The target was the universal stress protein of Halorubrum sp. JWXQ-INN 858.

Target sequence: MPIVAAIGLDDQTASIVAEGLSLAAAYDEPLHVVHAVPAVKLAELRRDHEDAGGDTLSGGDTLSVDDVARTRLAEADVAALEDPDTTVEVVGLGGDPATTVIDYAAAVDARYVVIGGRGRSPAGKALFGSIGQSVILDADAPVVVTGQ

Starting binder sequence: MEIEFIIVEKKNGKKIIYVVLPADATDEDIEEAKKVAIEFVKAMGFPEDTPIRIRIVKAKGSAPLNKITIDKDGNASVEPLPR

Predicted complex (target, then binder):
């Protein structure tokens, strides 16, 4: 039963991955770092990739969703959090972020889904964004909301 | 005050909220955690009688390598694992 760490929903990637690694190590289970990318955003990223010379008419190197996920994870500078005894899979998925995370967690029989716990605006009282709220409401797996 | 994390568990179609505090949590920290949990329940739109459980990590300084167990009475325990 893997631990699922949902990244890209907020700016909490390092905290989410740190807690996910801790849980995966504690249960001797793999960590799945999941980034759900909305279709519009994926199209934009692919267009920008082509403009930089990354694709050709005959099917050159097209930007994959897994590459988008790996880039998002690399941007969070989490290399110092590695655990050599924990298997880490980085998974990119296209689709509605909340639904995609919920469905993925069910498909892999996740032990926990880890999301970020801070989403306050200066004028609001929201503890997390609407996507995080949807995951908490609708996931069947227990949801771990990171502290701070 | 530091909260280790919040766990939202679904049991028999109902939500149970666990607020897990560090081993050195004081009575003041526990009272503040209750306020945070009540605000969380309200912000999520959960029923006002949603169970809230405050638990303290039993092993001081073991946060990186913890096994979290919640028993049938709702008690959370955190056990360090040997490296």
């Amino acid at each position: 039963m893997p631990i699922v760490a949902a990244i890209g929903l907020d700016d909490q990637t390092a905290s989410i991955v740190a807690e996910g690694l801790s849980l995966a190590a504690a249960y001797d289970e793999p960590l799945h770092v999941v980034h759900a990318v909305p279709a519009v955003k994926l199209a934009e990223l692919r267009r920008d990739h082509e403009d930089a010379g990354g694709d050709t008419l005959s099917g050159g190197d097209t930007l994959s969703v897994d590459d988008v996920a790996r880039t998002r994870l690399a941007e969070a500078d989490v290399a110092a959090l590695e655990d050599p005894d924990t298997t880490v899979e980085v998974v990119g998925l296209g689709g509605d972020p909340a639904t995609t995370v919920i469905d993925y967690a069910a498909a892999v029989d996740a032990r926990y889904v880890v999301i970020g716990g801070r989403g306050r605006s200066p004028a609001g009282k929201a503890l997390f964004g609407s996507i995080g709220q949807s995951v908490i409401l609708d996931a069947d797996a227990p949801v771990v909301v990171t502290g701070q | 005050m530091e909260i280790e994390f919040i766990i939202v568990e679904k049991k028999n179609g109902k939500k149970i909220i666990y607020v897990v505090l560090p081993a050195d949590a004081t009575d003041e920290d526990i009272e503040e955690a209750k306020k945070v949990a009540i605000e969380f329940v309200k912000a999520m739109g959960f029923p006002e009688d949603t169970p809230i459980r405050i638990r303290i990590v039993k092993a001081k300084g073991s946060a990186p390598l913890n096994k979290i167990t919640i028993d049938k009475d709702g008690n959370a325990s955190v056990e360090p694992l040997p490296r």

All structures and binding effects described here were inferred by computation, not measured.

In the first trial, with K15L and E39Y introduced into the binder, its predicted affinity for the target held steady. K15, on the binder's second strand, had hydrogen-bonded to the backbone of target I136 and L137. Leucine could not donate such bonds, though it still rested against L137. Position 39, in the first helix, made no lasting contact as either residue. The binder shifted, and its K10 traded a salt bridge with target D140 for hydrogen bonds to the backbone of L137 and A139, perhaps offsetting the loss. The starting design remained the incumbent.

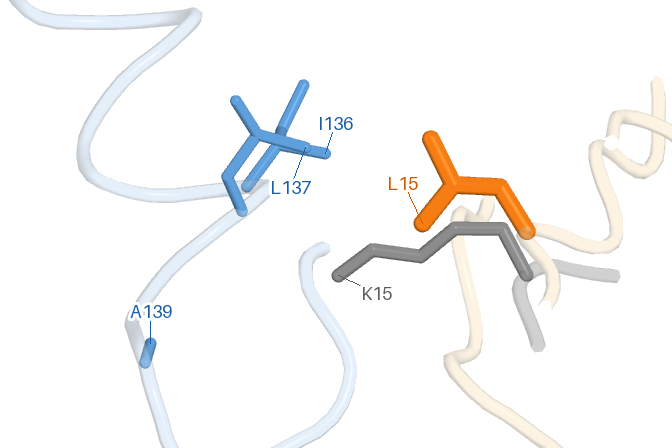
K15L beside target I136, L137 and A139, with the old side chain in gray, the new one in orange and the target's residues in blue. The close-ups each come from a single predicted structure, whose polar contacts are dashed; the text follows the consensus of the predictions, so the two can differ.

The K67L variant, set against the incumbent, was predicted to be an equivalent binder. K67, on the fourth strand, had lain against target Y27, whereas leucine found no steady partner. That contact apparently contributed little, and the substitution was not kept.

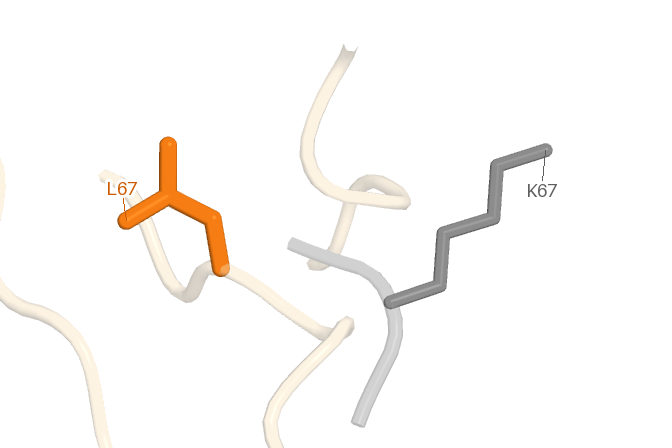
K67L, with the old binder laid onto the new pose and no target residue near enough to draw.

With F5A, the predictions suggested, the binder might well hold the target just as before. F5, on the first strand, had packed against target E19 and V144, while alanine only grazed V144, V145 and G147. The aromatic ring therefore seemed dispensable despite its place in the interface. The incumbent stood.

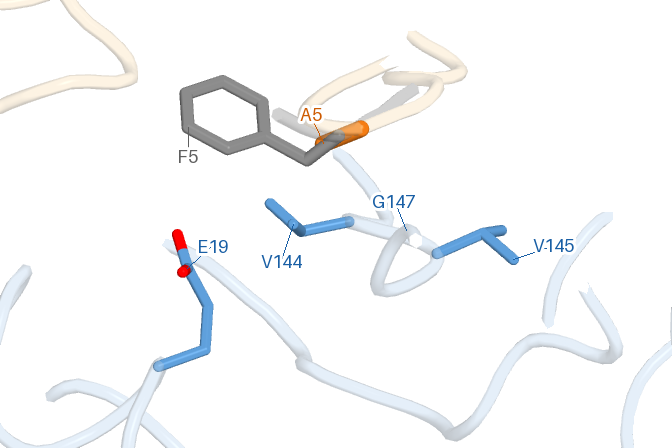
F5A with target E19, V144, V145 and G147.

With M44L and D49S introduced, computed affinity was essentially unchanged. M44, in the first helix, had reached target F128, Q133, I136 and L137, and the shorter, branched leucine retained only Q133 and I136. Binder position 49, in a loop, had no stable contact before or after. The reduced coverage of this largely hydrophobic patch appeared tolerable, but neither substitution was carried forward.

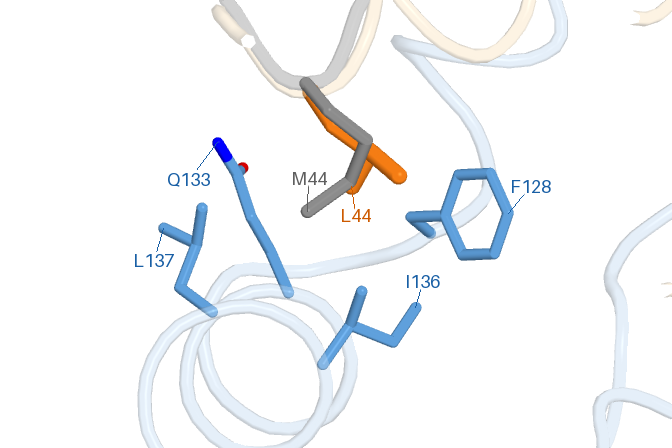
M44L with target F128, Q133, I136 and L137.

The M44F variant was modelled as binding about as well as the incumbent. Phenylalanine met the same target residues as methionine: F128, Q133, I136 and L137. Together with the leucine result, this suggested that the patch accepted nonpolar side chains of quite different shapes without rewarding extra bulk. Methionine stayed.

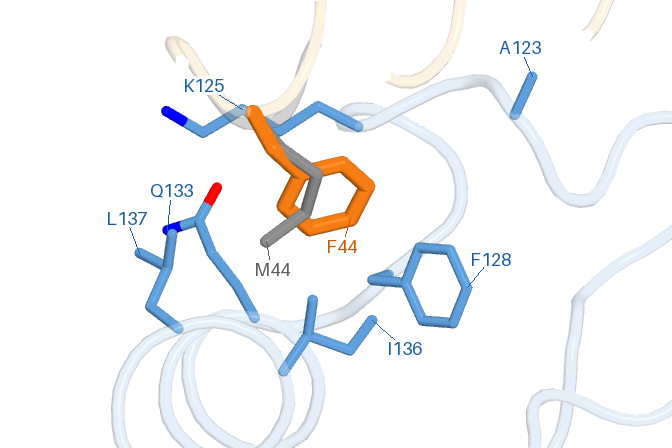
M44F with target A123, K125, F128, Q133, I136 and L137.

With E4F and K10A, both on the first strand, the binder was expected to bind less avidly. E4 had only brushed target G147, while K10 had formed a salt bridge with target D140. The variant could not be placed reliably on the target, so its new contacts were unknown. Both substitutions exchanged a charged side chain for a nonpolar one, and this trial could not divide the blame between them. Both were discarded.

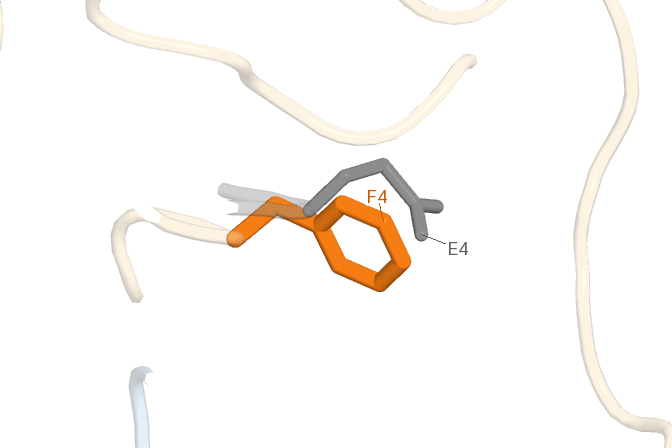
E4F, with no target residue near enough to draw.

With I7L introduced, the predicted affinity of the binder for the target rose. Isoleucine at this first-strand position had made only glancing contact with target Y112, P142, V143 and V144. Leucine settled against Y112 and P142, and binder K15 gained a hydrogen bond to the backbone of target A139. The two side chains are isomers, so the benefit probably came from shape: branching farther from the backbone may have brought the methyl groups up to the tyrosine and proline rings. The I7L design became the incumbent.

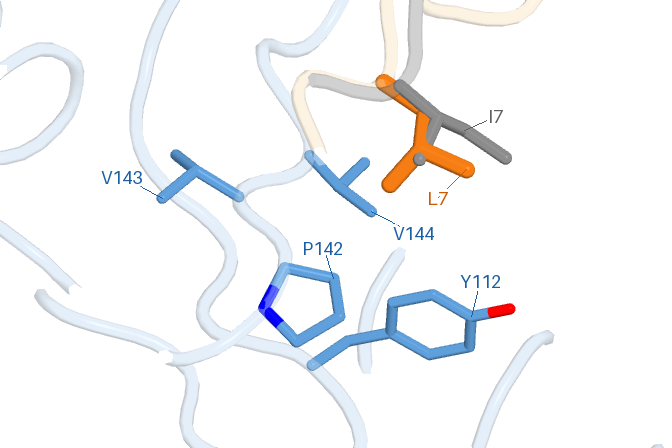
I7L with target Y112, P142, V143 and V144.

The variant carrying E39V and A43K in the first helix was predicted to be a far weaker binder than the new incumbent. A43 had sat against target F128, whereas lysine merely skimmed G124 and K125. Position 39 exchanged faint contacts with target G124 and A126 for an equally faint one with A123, and binder M44 lost its packing against target L137. A long, positive side chain may have been ill suited to a hydrophobic spot near a target lysine, although its effect was not separated from that of E39V. Neither was kept.

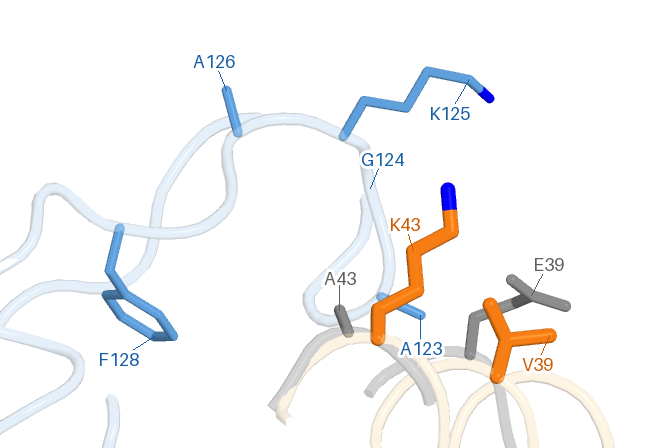
A43K and E39V with target A123, G124, K125, A126 and F128.

With E9W, the modelled binder might well bind much as before. E9, on the first strand, had leaned on target P142, and tryptophan extended this contact to Y112. Binder E4 gained a backbone hydrogen bond with target G147, and binder K10 left target D140 for the backbone of I136 and A139. However, binder L7 lost its packing against target P142, and binder K15 its bond to target I136. The gains and losses seemed to cancel, and the incumbent was retained.

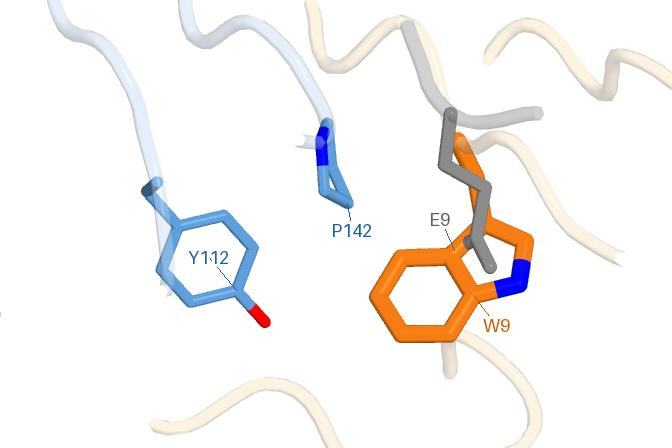
E9W with target Y112 and P142.

With K10L introduced, predicted affinity fell sharply. Leucine could not replace the salt bridge between this first-strand lysine and target D140, and no dependable pose emerged. The result echoed the earlier pair containing K10A. Yet the bridge had already vanished without penalty in variants that kept K10, where the lysine bonded to target backbone instead. The position therefore seemed to favor a long, charged side chain more than any particular partner. K10 stayed.

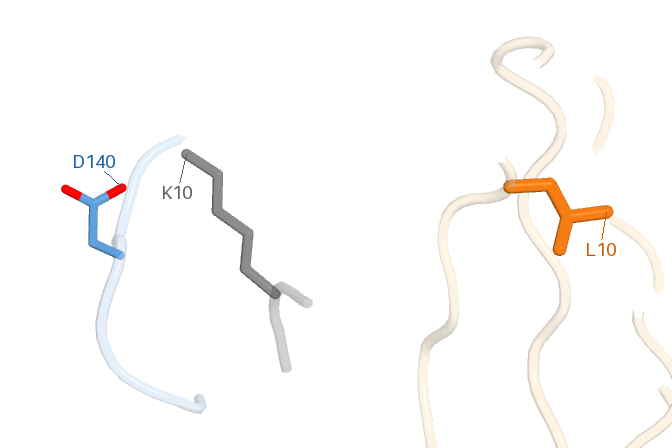
K10L near target D140, with the variant laid onto the earlier design's pose.

The L7Y variant, set against the incumbent, was computed to be a much weaker binder. Leucine had fitted against target Y112 and P142, but with tyrosine the binding arrangement became uncertain. A larger, rigid ring ending in a hydroxyl may not have fitted the space beside the paired binder and target strands. The substitution was rejected.

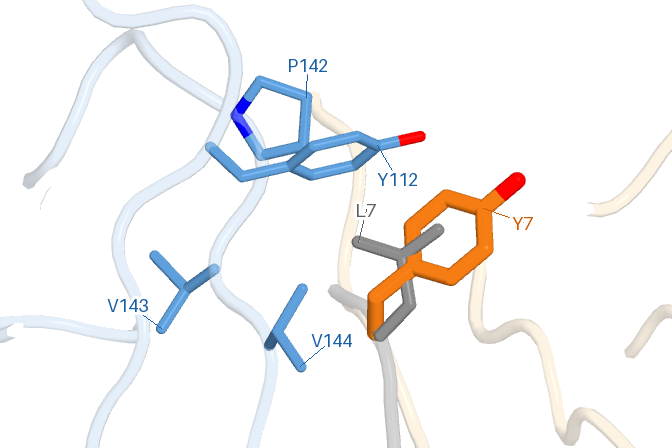
L7Y with target Y112, P142, V143 and V144.

With E2L and L7V, the calculations indicated, the binder might well bind less avidly. Position 2, in the N-terminal loop, only grazed target Q148 as either residue. Valine at position 7 contacted target V144 in place of Y112 and P142, and binder K15 lost its bond to target A139. Valine, like isoleucine, branches close to the backbone, so it plausibly lacked leucine's reach, though E2L could also have contributed. The incumbent stood.

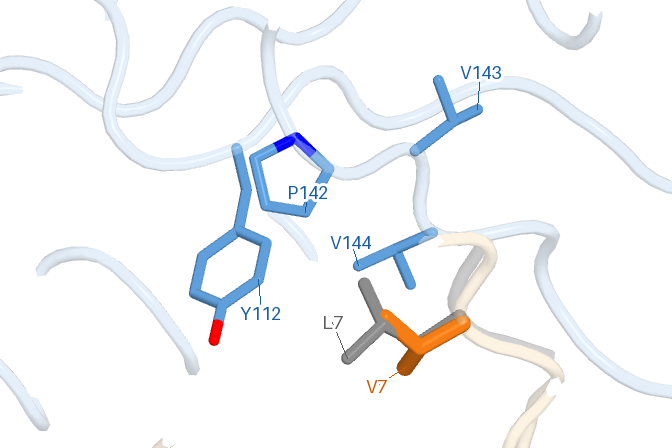
L7V with target Y112, P142, V143 and V144.

With V8D introduced, computed affinity dropped steeply. V8, on the first strand, had packed against target I136 while its backbone hydrogen-bonded to that of target V143. The variant had no trustworthy placement. Aspartate is a poor strand former and is costly to bury beside a hydrophobic group, so it may have undermined both the packing and the strand pairing. Valine was retained.

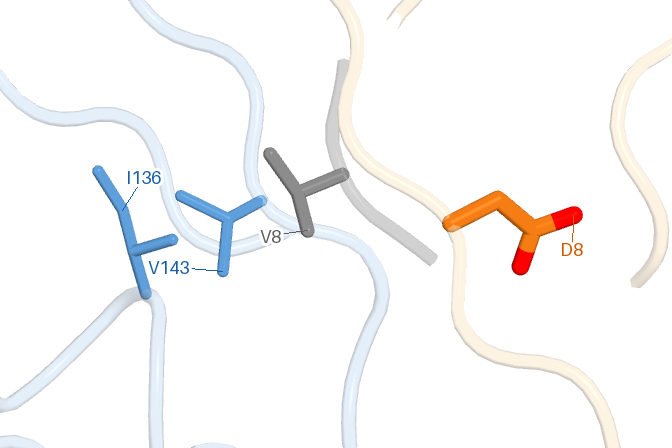
V8D with target I136 and V143.

The E2L and F5G variant was predicted to be a far weaker binder than the incumbent. Position 2 lost its faint contact with target Q148. F5 had covered target E19, L23 and V144, whereas glycine scarcely reached V145 and G147. The binder shifted, its M44 gaining a backbone hydrogen bond to target Q133 and its K15 losing the bond to target A139. Because alanine had been tolerated at position 5 in the starting design, glycine's flexibility within a strand was a likelier cause than the missing ring. E2L, never tried alone, could not be cleared, and both were dropped.

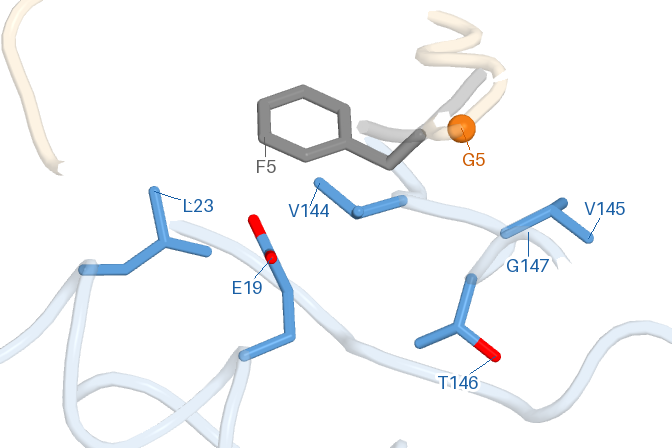
F5G with target E19, L23, V144, V145, T146 and G147.

With I3P and E39I introduced, predicted affinity fell. I3, just ahead of the first strand, had lightly touched target R120 and Q148, and the helical E39 had done the same with target G124 and A126. Neither replacement kept a steady contact. Such slight losses did not readily explain the outcome, though proline may have constrained the backbone entering the strand. The pair was set aside.

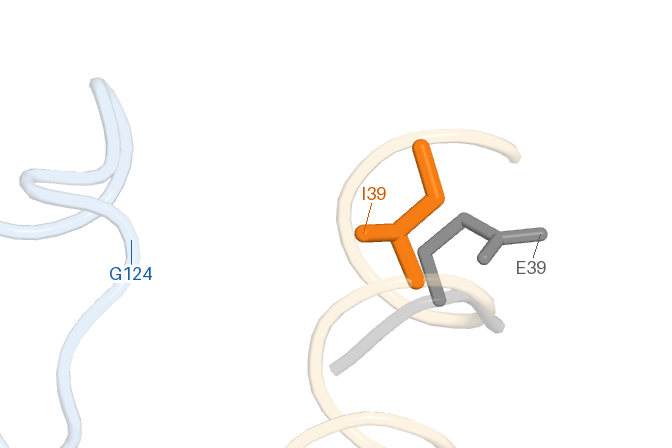
E39I with target G124.

The M1S and E4R variant, set against the incumbent, was predicted to be a far stronger binder. E4, on the first strand, had placed its negative charge close to target E19. Arginine instead formed a salt bridge with E19 and a hydrogen bond to target S22. At the N-terminus, M1 had made a backbone hydrogen bond to target Q148, while serine made no lasting contact.

Elsewhere, binder I6 came to rest against target Q148, and binder E39 formed a salt bridge with target R120. Binder K10, K15 and F46 gave up their contacts with target D140, A139 and I136, respectively. Turning a repulsion into an attraction was the most plausible source of the gain, although E4R was not tested apart from M1S. Both joined I7L in the new incumbent.

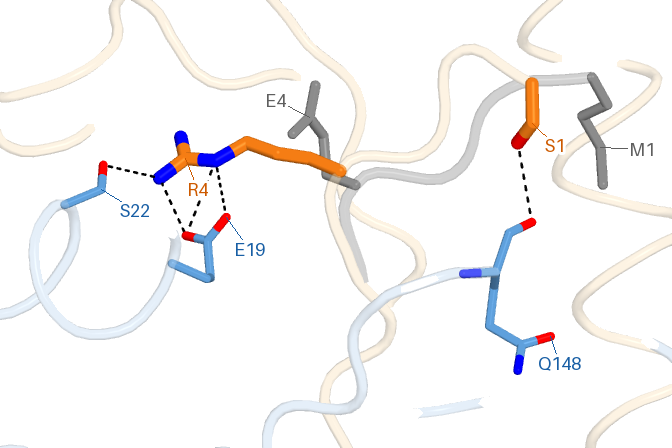
E4R and M1S with target E19, S22 and Q148.

With I3A and F40Y, the binder was expected to bind far less avidly. I3 had only brushed target Q148, but F40, in the first helix, had pressed against target F128 and I136. No reliable pose was found for the variant. Tyrosine may have brought a hydroxyl into a nonpolar contact with nothing to hydrogen-bond to. However, both pairs that altered I3 had fared poorly, so the loss could not be assigned to F40Y alone. Neither substitution was adopted.

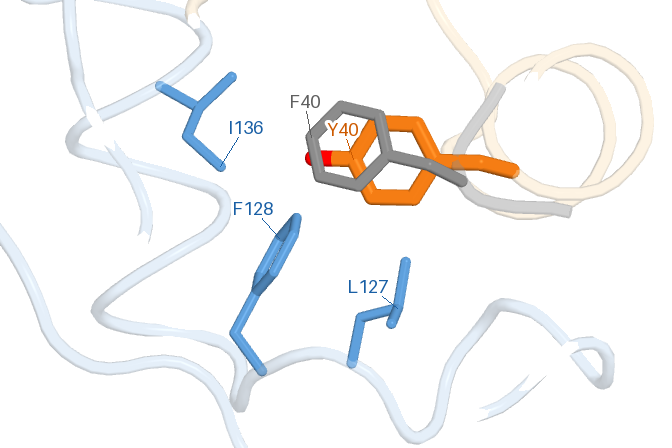
F40Y with target L127, F128 and I136.

With Y18H introduced, modelled affinity declined. Neither residue at this position on the binder's second strand made steady contact with the target, yet the binder moved. Its M44 gained a backbone hydrogen bond to target Q133, and its P64 and L65 met target S22, while its I6 and L7 lost their packing against target Q148 and P142, respectively. The effect was presumably indirect, with tyrosine supporting the fold that presented the first strand. Y18 stayed.

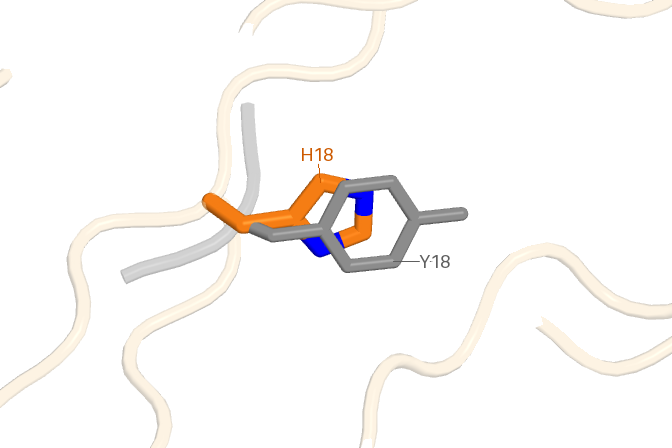
Y18H, with no target residue near enough to draw.

The F46Y variant was computed to be a weaker binder than the incumbent. Either ring at this loop position lay against target L137. Binder R4 gained a backbone hydrogen bond with target G147, and binder I6 lost its packing against target Q148. These changes gave no clear explanation, though the added hydroxyl may have been unwelcome in nonpolar surroundings. Phenylalanine was kept.

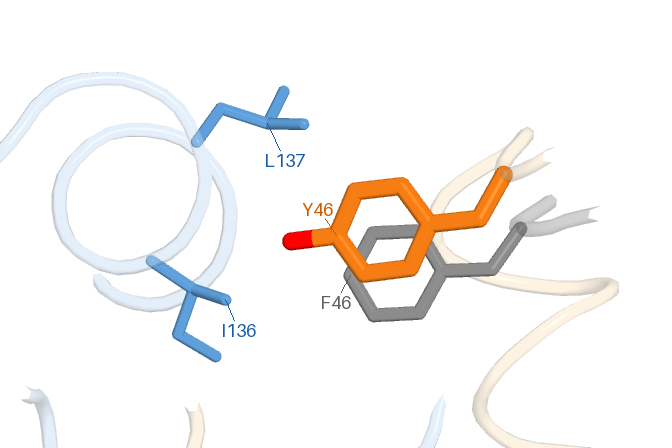
F46Y with target I136 and L137.

The best design overall carried M1S, E4R and I7L. It was predicted to bind far better than the starting design, through a confidently modelled interface.

Final binder sequence: SEIRFILVEKKNGKKIIYVVLPADATDEDIEEAKKVAIEFVKAMGFPEDTPIRIRIVKAKGSAPLNKITIDKDGNASVEPLPR

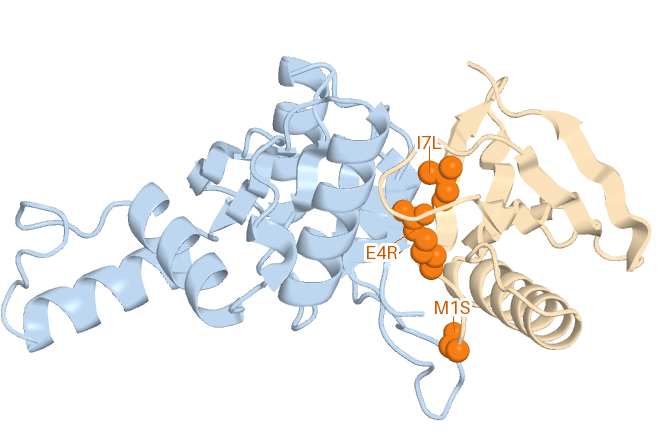
The whole final complex, with the target in pale blue, the binder in pale orange and the side chains that differ from the start as orange spheres.

For this target, the predictions favored a binder whose first strand paired with a target strand, the backbones of binder I6 and V8 bonding to target V145 and V143. Along that binder strand they favored a nonpolar residue at position 8 against target I136, and leucine at position 7 against target Y112 and P142. Arginine at position 4, introduced together with S1, complemented target E19 and S22. Lysine was preferred at position 10 even though its salt bridge did not persist, while position 5 could spare its ring.

The other main contact was hydrophobic, with binder F40, A43, M44 and F46 covering the patch formed by target L127, F128, I136 and L137. Position 44 accepted several nonpolar shapes. At the margins, binder K15 bonded to the target backbone and binder E39 paired with target R120, though replacing both had been tolerated in the starting design.

The predictions disfavored aspartate at binder position 8, tyrosine at 7 or 46, leucine at 10 and histidine in place of the noncontacting Y18. On the less certain evidence of paired substitutions, they also argued against proline at 3, glycine at 5, valine at 7, a hydroxyl on the ring at 40 and a positive charge at 43.